What a Methyltransferase Surface Asks of a Small Helical Binder

The surface covered by this binder had three characters. A greasy helix face ran into a strand rich in lysine, and beside them lay a loop carrying acidic residues. It belonged to a tRNA (guanine-N(7)-)-methyltransferase, an enzyme that methylates a guanine in tRNA. The binder was a 72-residue minibinder that met this surface with its first and third helices.

Nothing here was measured in a laboratory: structures and outcomes alike are computed.

Target sequence: MRLKNIKGAKEKISKSPYIILNPEDYKGKYKTIFNNNNPIHLEIGMGKGDFIIGMAEKYPHINFIGIEKFDSVILRATQKLENIDLPNLKLIRFDATEIENIFNQEIDTIYLNFSDPWPKNRHEDRRLTSNKFLKRYDNIFKNQKHIIQKTDNRKLFEFSLKSFTDYNYKIKNISLNLHEDDIDNVETEYEKRFVSLGFPIYMVEVEK
Starting binder sequence: MTFREIMQIAAKNRMEDLKREGKLSEEDYDELYRIMFGGDDSDDESDEANREMNRRFRRFRRLVKRIRRRHQ

The predicted pose of the binder on its target:
């Protein structure tokens, strides 16, 4: 699906105090942006920011970085943050295929929420839980490698479970219907609507 | 691998974590094991079987929480 461009989006996001304009300059030293030694959690494909903003509010002693590829989408997140002060949150407009260029052994947890399933087999490497992406994550994790995925897509979930286990991740938690289970979760508006229609959300937590 | 098998692996991993933390008595081990392994060995992969395994894992998670609360 083609995302609608917003005129001047790039210029508008550059004015937000939440945006890191030159993320390559901070490789290996993102602590300096936050001025503390708290763990850094990363959401890849943050969308309009509902999850990462809610997490930053809920957990002030964890630092959060959200990555979104599209200018128009991340702009919506910056607009939600107008007149909000969350010193533990930063955003990066960036292509996740290049994350090794901006992080070095400094991420404690990666969140993958409702990522594109890329249903055709020839597009497998584009999936954020593909072997190719898991190799990229290896180089950005600080210590223990820790990923939490939630998705509404059963085929992506099944692919992800196989990909994680083939890559020697240890499954620590799993739910086939997140919203019926007593699992700590920050919901988006999409998530609430999807669940209200009776559809399950799948979740897996893995570590290596 | 089926969802049943994956959930059983996740349960074993969590039981090992409790054991490493010194929080897993023999009685708690037996009950956690019974919840996840003490039933039918069906290879059923239907949506109903998957929902049943998810309910078992929910009970498993609740017991793990109670065990951890006792050791706070």

In the starting model, the binder's Phe3, on helix 1, sat among the target's Phe157, Glu158, Leu161 and Leu176. Further along that helix, Ile6, Met7 and Ala10 covered more of the greasy surface, and Asp17 paired with the target's Lys172. On helix 3, Asp47 paired with the target's Arg154, Phe57 lay on Ile174, and three arginines, Arg58, Arg61 and Arg62, faced the acidic loop. Each variant below changed one residue of the best design so far, which I'll call the incumbent.

The first variant carried Arg61Lys, on helix 3. Arg61 had made a salt bridge with the target's Asp181, hydrogen-bonded to the backbone of Ile174, and rested on Asp181 and Ile183. The swap was predicted to be strongly unfavorable for binding, so the incumbent stayed. The model no longer gave a trustworthy placement for the binder. Lysine kept the positive charge, so charge alone was probably not enough; arginine's larger head group can serve several partners at once.

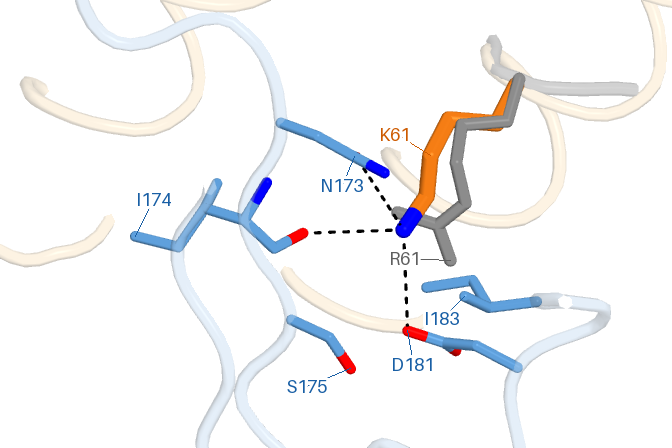
Close-up of Arg61Lys, with the old side chain in gray, the new one in orange, and target residues Asn173, Ile174, Ser175, Asp181 and Ile183 in blue. Throughout, dashed lines are the polar contacts of just the one model drawn; a bond that most other predictions lack is treated as absent in the text.

Next came Arg58Lys, one helical turn earlier. Arg58 had formed salt bridges with the target's Glu180 and Asp181 and a hydrogen bond to the backbone of Glu180. For this variant, binding to the target probably deteriorated, and by a wide margin; the incumbent was kept. Again no reliable docked arrangement came back. The likely reason is the same: lysine has the charge but a smaller group for hydrogen bonding.

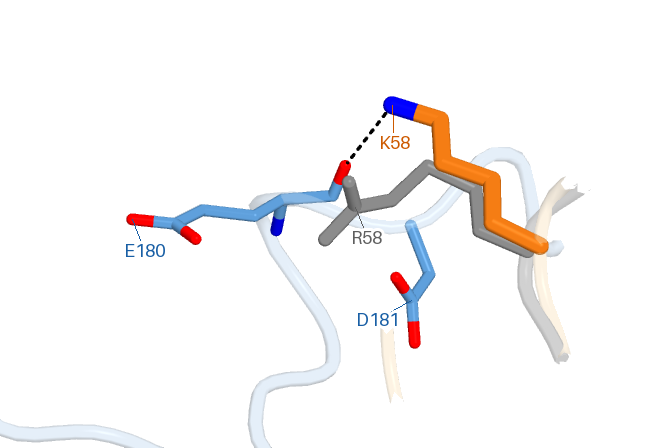
Close-up of Arg58Lys with target residues Glu180 and Asp181.

The third variant was Asn50Met. Asn50, on helix 3, had rested on the target's Leu176. The interface after the swap was plausibly less stable, a plain loss, and the incumbent held. Met50 still touched Leu176. Elsewhere, Asp47 gave up its salt bridge with the target's Arg154 while the binder's Glu45 gained one, and Arg20 moved out of the reach of Lys172, whose charge it shares. These contacts don't clearly explain the loss.

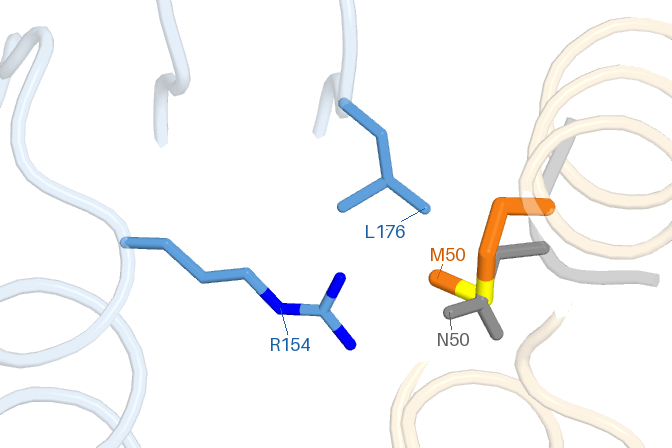
Close-up of Asn50Met with target residues Arg154 and Leu176.

Arg62His came next. Arg62, near the end of the helix 3 contact, had made a salt bridge with the target's Asp182. The swap was predicted to be unfavorable for binding, and the incumbent was unchanged. His62 lay against Asp182 without a salt bridge, while the binder's Phe3 picked up contact with Arg154. Histidine is often uncharged near neutral pH, so a weaker attraction to the aspartate may be the cause.

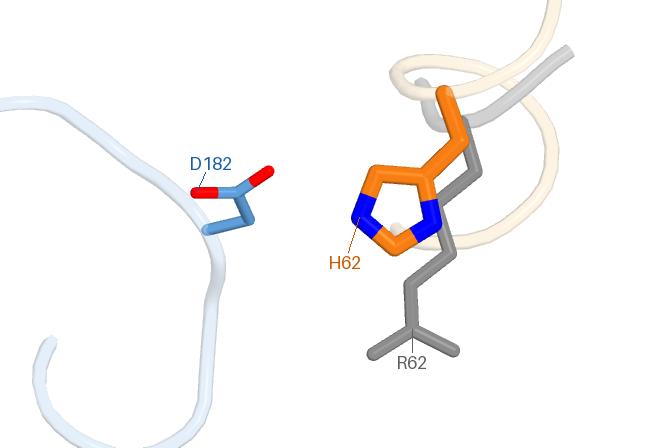
Close-up of Arg62His with target residue Asp182.

Then helix 1, and Asp17Glu. Asp17 had paired with the target's Lys172. For this variant, binding probably deteriorated severely, so Asp17 stayed. The model lost its confident placement altogether. Glutamate carries the same charge on a longer side chain, so the extra length may have suited this spot poorly, but the contacts can't confirm that.

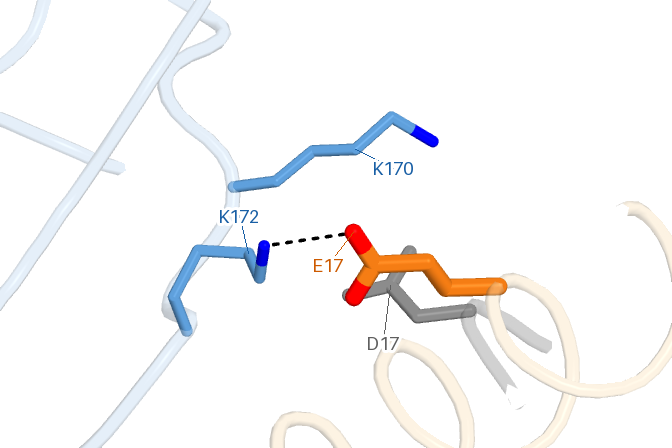
Close-up of Asp17Glu with target residues Lys170 and Lys172.

Back at position 62, the next swap was Arg62Asp, which put a negative charge where the arginine had met Asp182. The interface was plausibly far less stable, and the incumbent stood. No dependable arrangement was predicted. Two negative charges facing each other would be expected to repel, which fits the idea that this spot responds to charge.

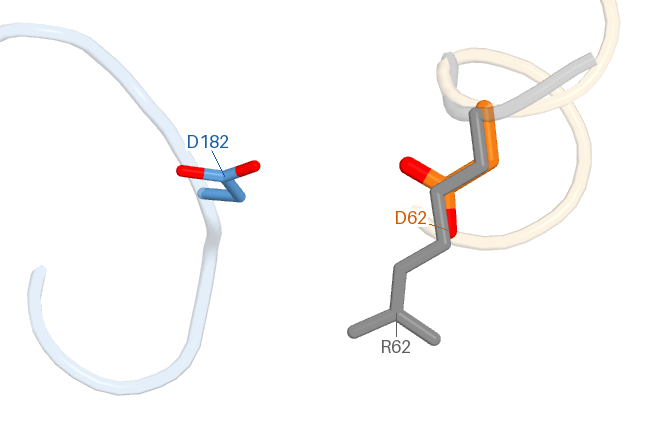
Close-up of Arg62Asp with target residue Asp182.

Phe57Met followed. Phe57, in the middle of the helix 3 contact, had lain on the target's Ile174. This swap was predicted to be unfavorable for binding, and the phenylalanine was retained. Met57 only grazed Ile174, and Arg20 again drew away from Lys172. Methionine is also greasy, but it lacks the broad aromatic ring, and that probably cost contact.

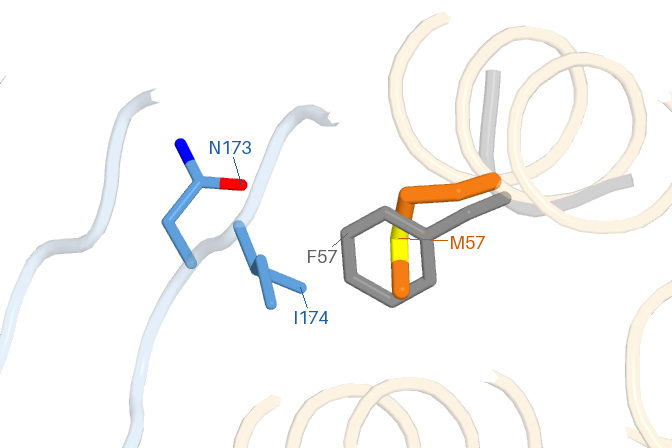
Close-up of Phe57Met with target residues Asn173 and Ile174.

The next variant was Arg14Gln, on helix 1. Arg14 had made only slight contact with the target's Lys172 and Asn173. For this variant, binding to the target probably improved, and by a large margin, so it became the new incumbent. Gln14 formed a hydrogen bond to the backbone of Lys172, and the binder's Ile6 now reached Ile171. Removing a positive charge beside a lysine probably helped too.

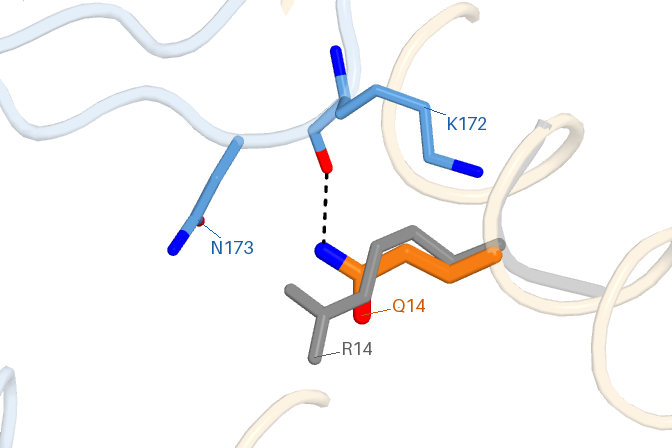
Close-up of Arg14Gln with target residues Lys172 and Asn173.

With Gln14 in place, Arg62His was tried again. Arg62 still held its salt bridge with the target's Asp182. This time the interface was plausibly about as stable as before, and with no gain to keep, Arg62 remained. His62 once more rested on Asp182 without a salt bridge. The local change matched the earlier attempt, so the contacts don't show why the cost disappeared; the improved background may have absorbed it.

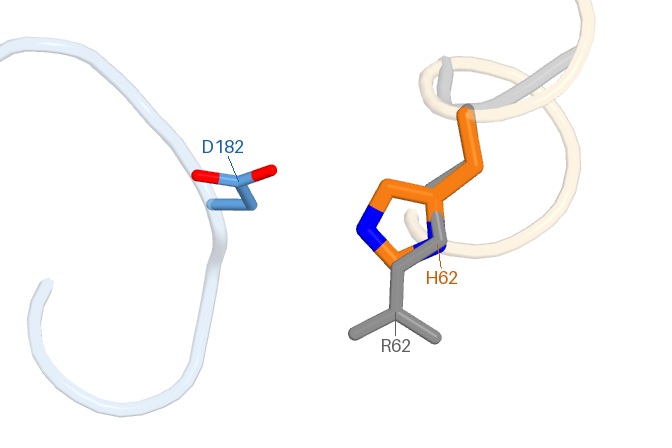
Close-up of Arg62His, made on the Gln14 design, with target residue Asp182.

Phe57Lys returned to the aromatic residue lying on the target's Ile174. The swap was predicted to be strongly unfavorable for binding, and the incumbent was kept. No believable pose survived. A charged side chain is a poor partner for isoleucine, and the target's own lysines nearby probably made another positive charge less welcome.

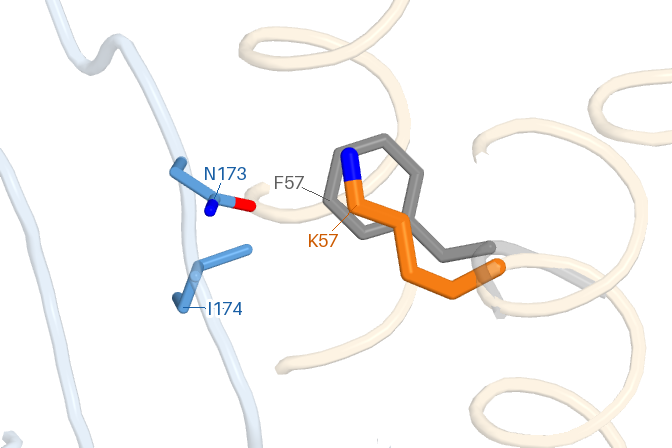
Close-up of Phe57Lys with target residues Asn173 and Ile174.

Arg61Met tested a greasy side chain in place of the arginine that bridged to Asp181 and bonded to the backbone of Ile174. For this variant, binding probably deteriorated, and the arginine stayed. Met61 merely brushed Lys172 and Asn173. The binder's Arg58 shifted toward Asn173, Ile174 and Ile183, giving up its salt bridge with Glu180, and Arg62 lost its own with Asp182. Methionine can't replace arginine's charge, which probably accounts for much of the loss.

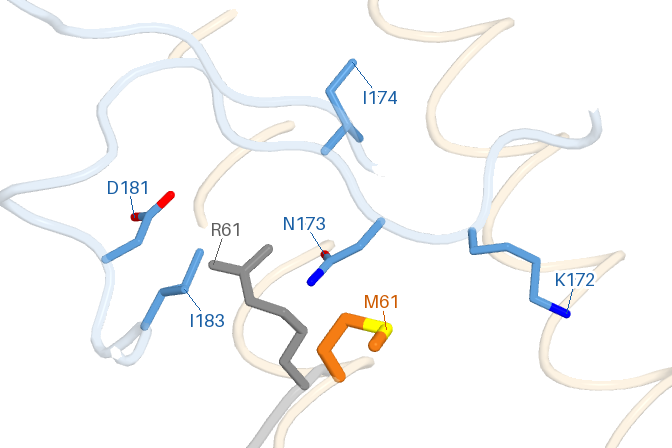
Close-up of Arg61Met with target residues Lys172, Asn173, Ile174, Asp181 and Ile183.

At the same position, Arg61Glu reversed the charge instead. The interface was plausibly much less stable, and the incumbent went on unchanged. The predicted placement could not be trusted. A glutamate near the target's Asp181 would be expected to repel it.

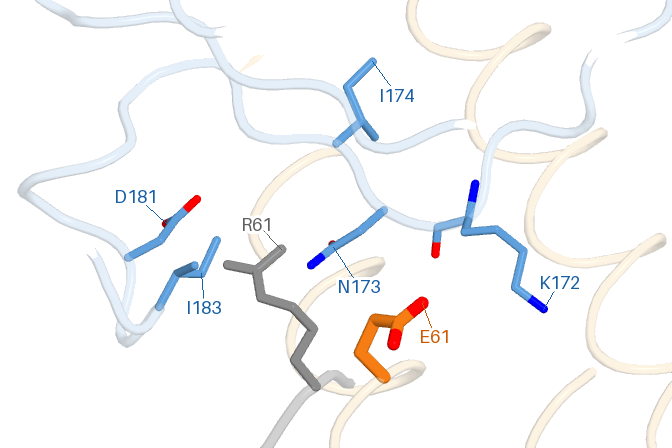
Close-up of Arg61Glu with target residues Lys172, Asn173, Ile174, Asp181 and Ile183.

Asn50Val took up the residue resting on the target's Leu176 once more. The swap was predicted to be unfavorable for binding, so Asn50 remained. Val50 hardly met Leu176. The binder also lost the Asp47 salt bridge with Arg154, the Asn54 hydrogen bond to the backbone of Leu176, and Asn13's contact with Lys170. Phe3 gained contact with Arg154, and Lys65 gained a salt bridge with Asp182. Valine's small size may explain the weak local contact, but not the wider rearrangement.

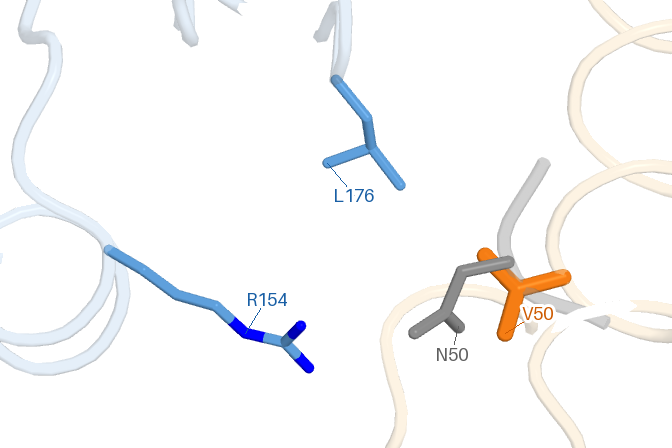
Close-up of Asn50Val with target residues Arg154 and Leu176.

On helix 1, Met7Phe replaced a side chain that had touched the target's Ile174 and Leu176. For this variant, binding to the target probably improved, a clear gain, and it became the incumbent, now carrying both Gln14 and Phe7. Phe7 covered the same two residues, while Asn13 shifted from Lys170 to Lys172. The larger aromatic side chain probably filled this greasy spot better.

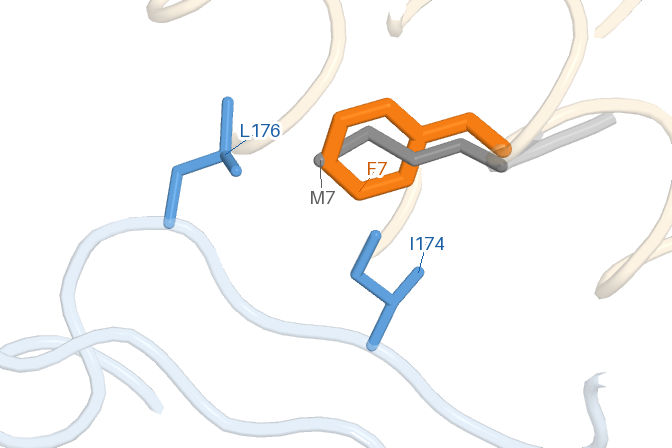
Close-up of Met7Phe with target residues Ile174 and Leu176.

Asn13Asp was made on that design. Asn13 had hydrogen-bonded to the backbone of the target's Ile171 and rested on Lys172. The interface was plausibly less stable, and Asn13 was kept. Asp13 just skimmed Lys170, without a salt bridge. Asp17 gained one with Lys170, and Arg61 a hydrogen bond to Asn173, but Met1 left Thr165, Ile6 left Ile171 and Phe57 left Asn173. Losing the asparagine's hydrogen bond probably mattered more than adding a negative charge near lysines.

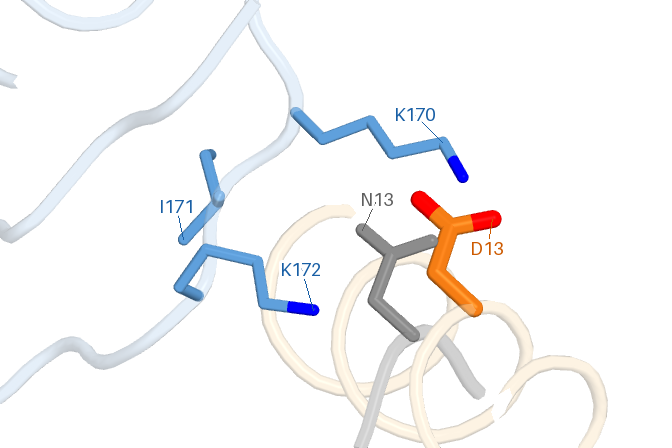
Close-up of Asn13Asp with target residues Lys170, Ile171 and Lys172.

The overall best was therefore the starting design with Arg14Gln and Met7Phe, predicted to bind far better than the start.

Final binder sequence: MTFREIFQIAAKNQMEDLKREGKLSEEDYDELYRIMFGGDDSDDESDEANREMNRRFRRFRRLVKRIRRRHQ

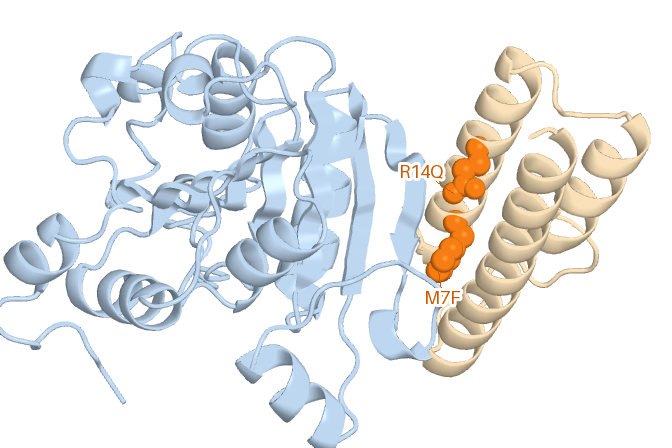
The whole final complex, with the target in pale blue, the binder in pale orange, and the side chains that differ from the start as orange spheres.

So what did this target want? Along helix 1, the predictions favor greasy side chains at positions 3, 6 and 7, with phenylalanine preferred over methionine at 7. They favor glutamine over arginine at 14, asparagine over aspartate at 13, and aspartate over glutamate at 17, all beside the lysine-rich strand.

Along helix 3, they favor arginine at 58 and 61, where lysine was not an adequate stand-in, and an aromatic at 57. Position 62 favors arginine and disfavors aspartate; histidine cost something in one background and nothing clear in the other. Asparagine at 50 outdid both greasy replacements, for reasons the contacts leave open.

What to avoid, on these predictions, is negative charge facing the acidic loop, needless positive charge beside the lysines, and the assumption that a side chain of matching charge will do the same job.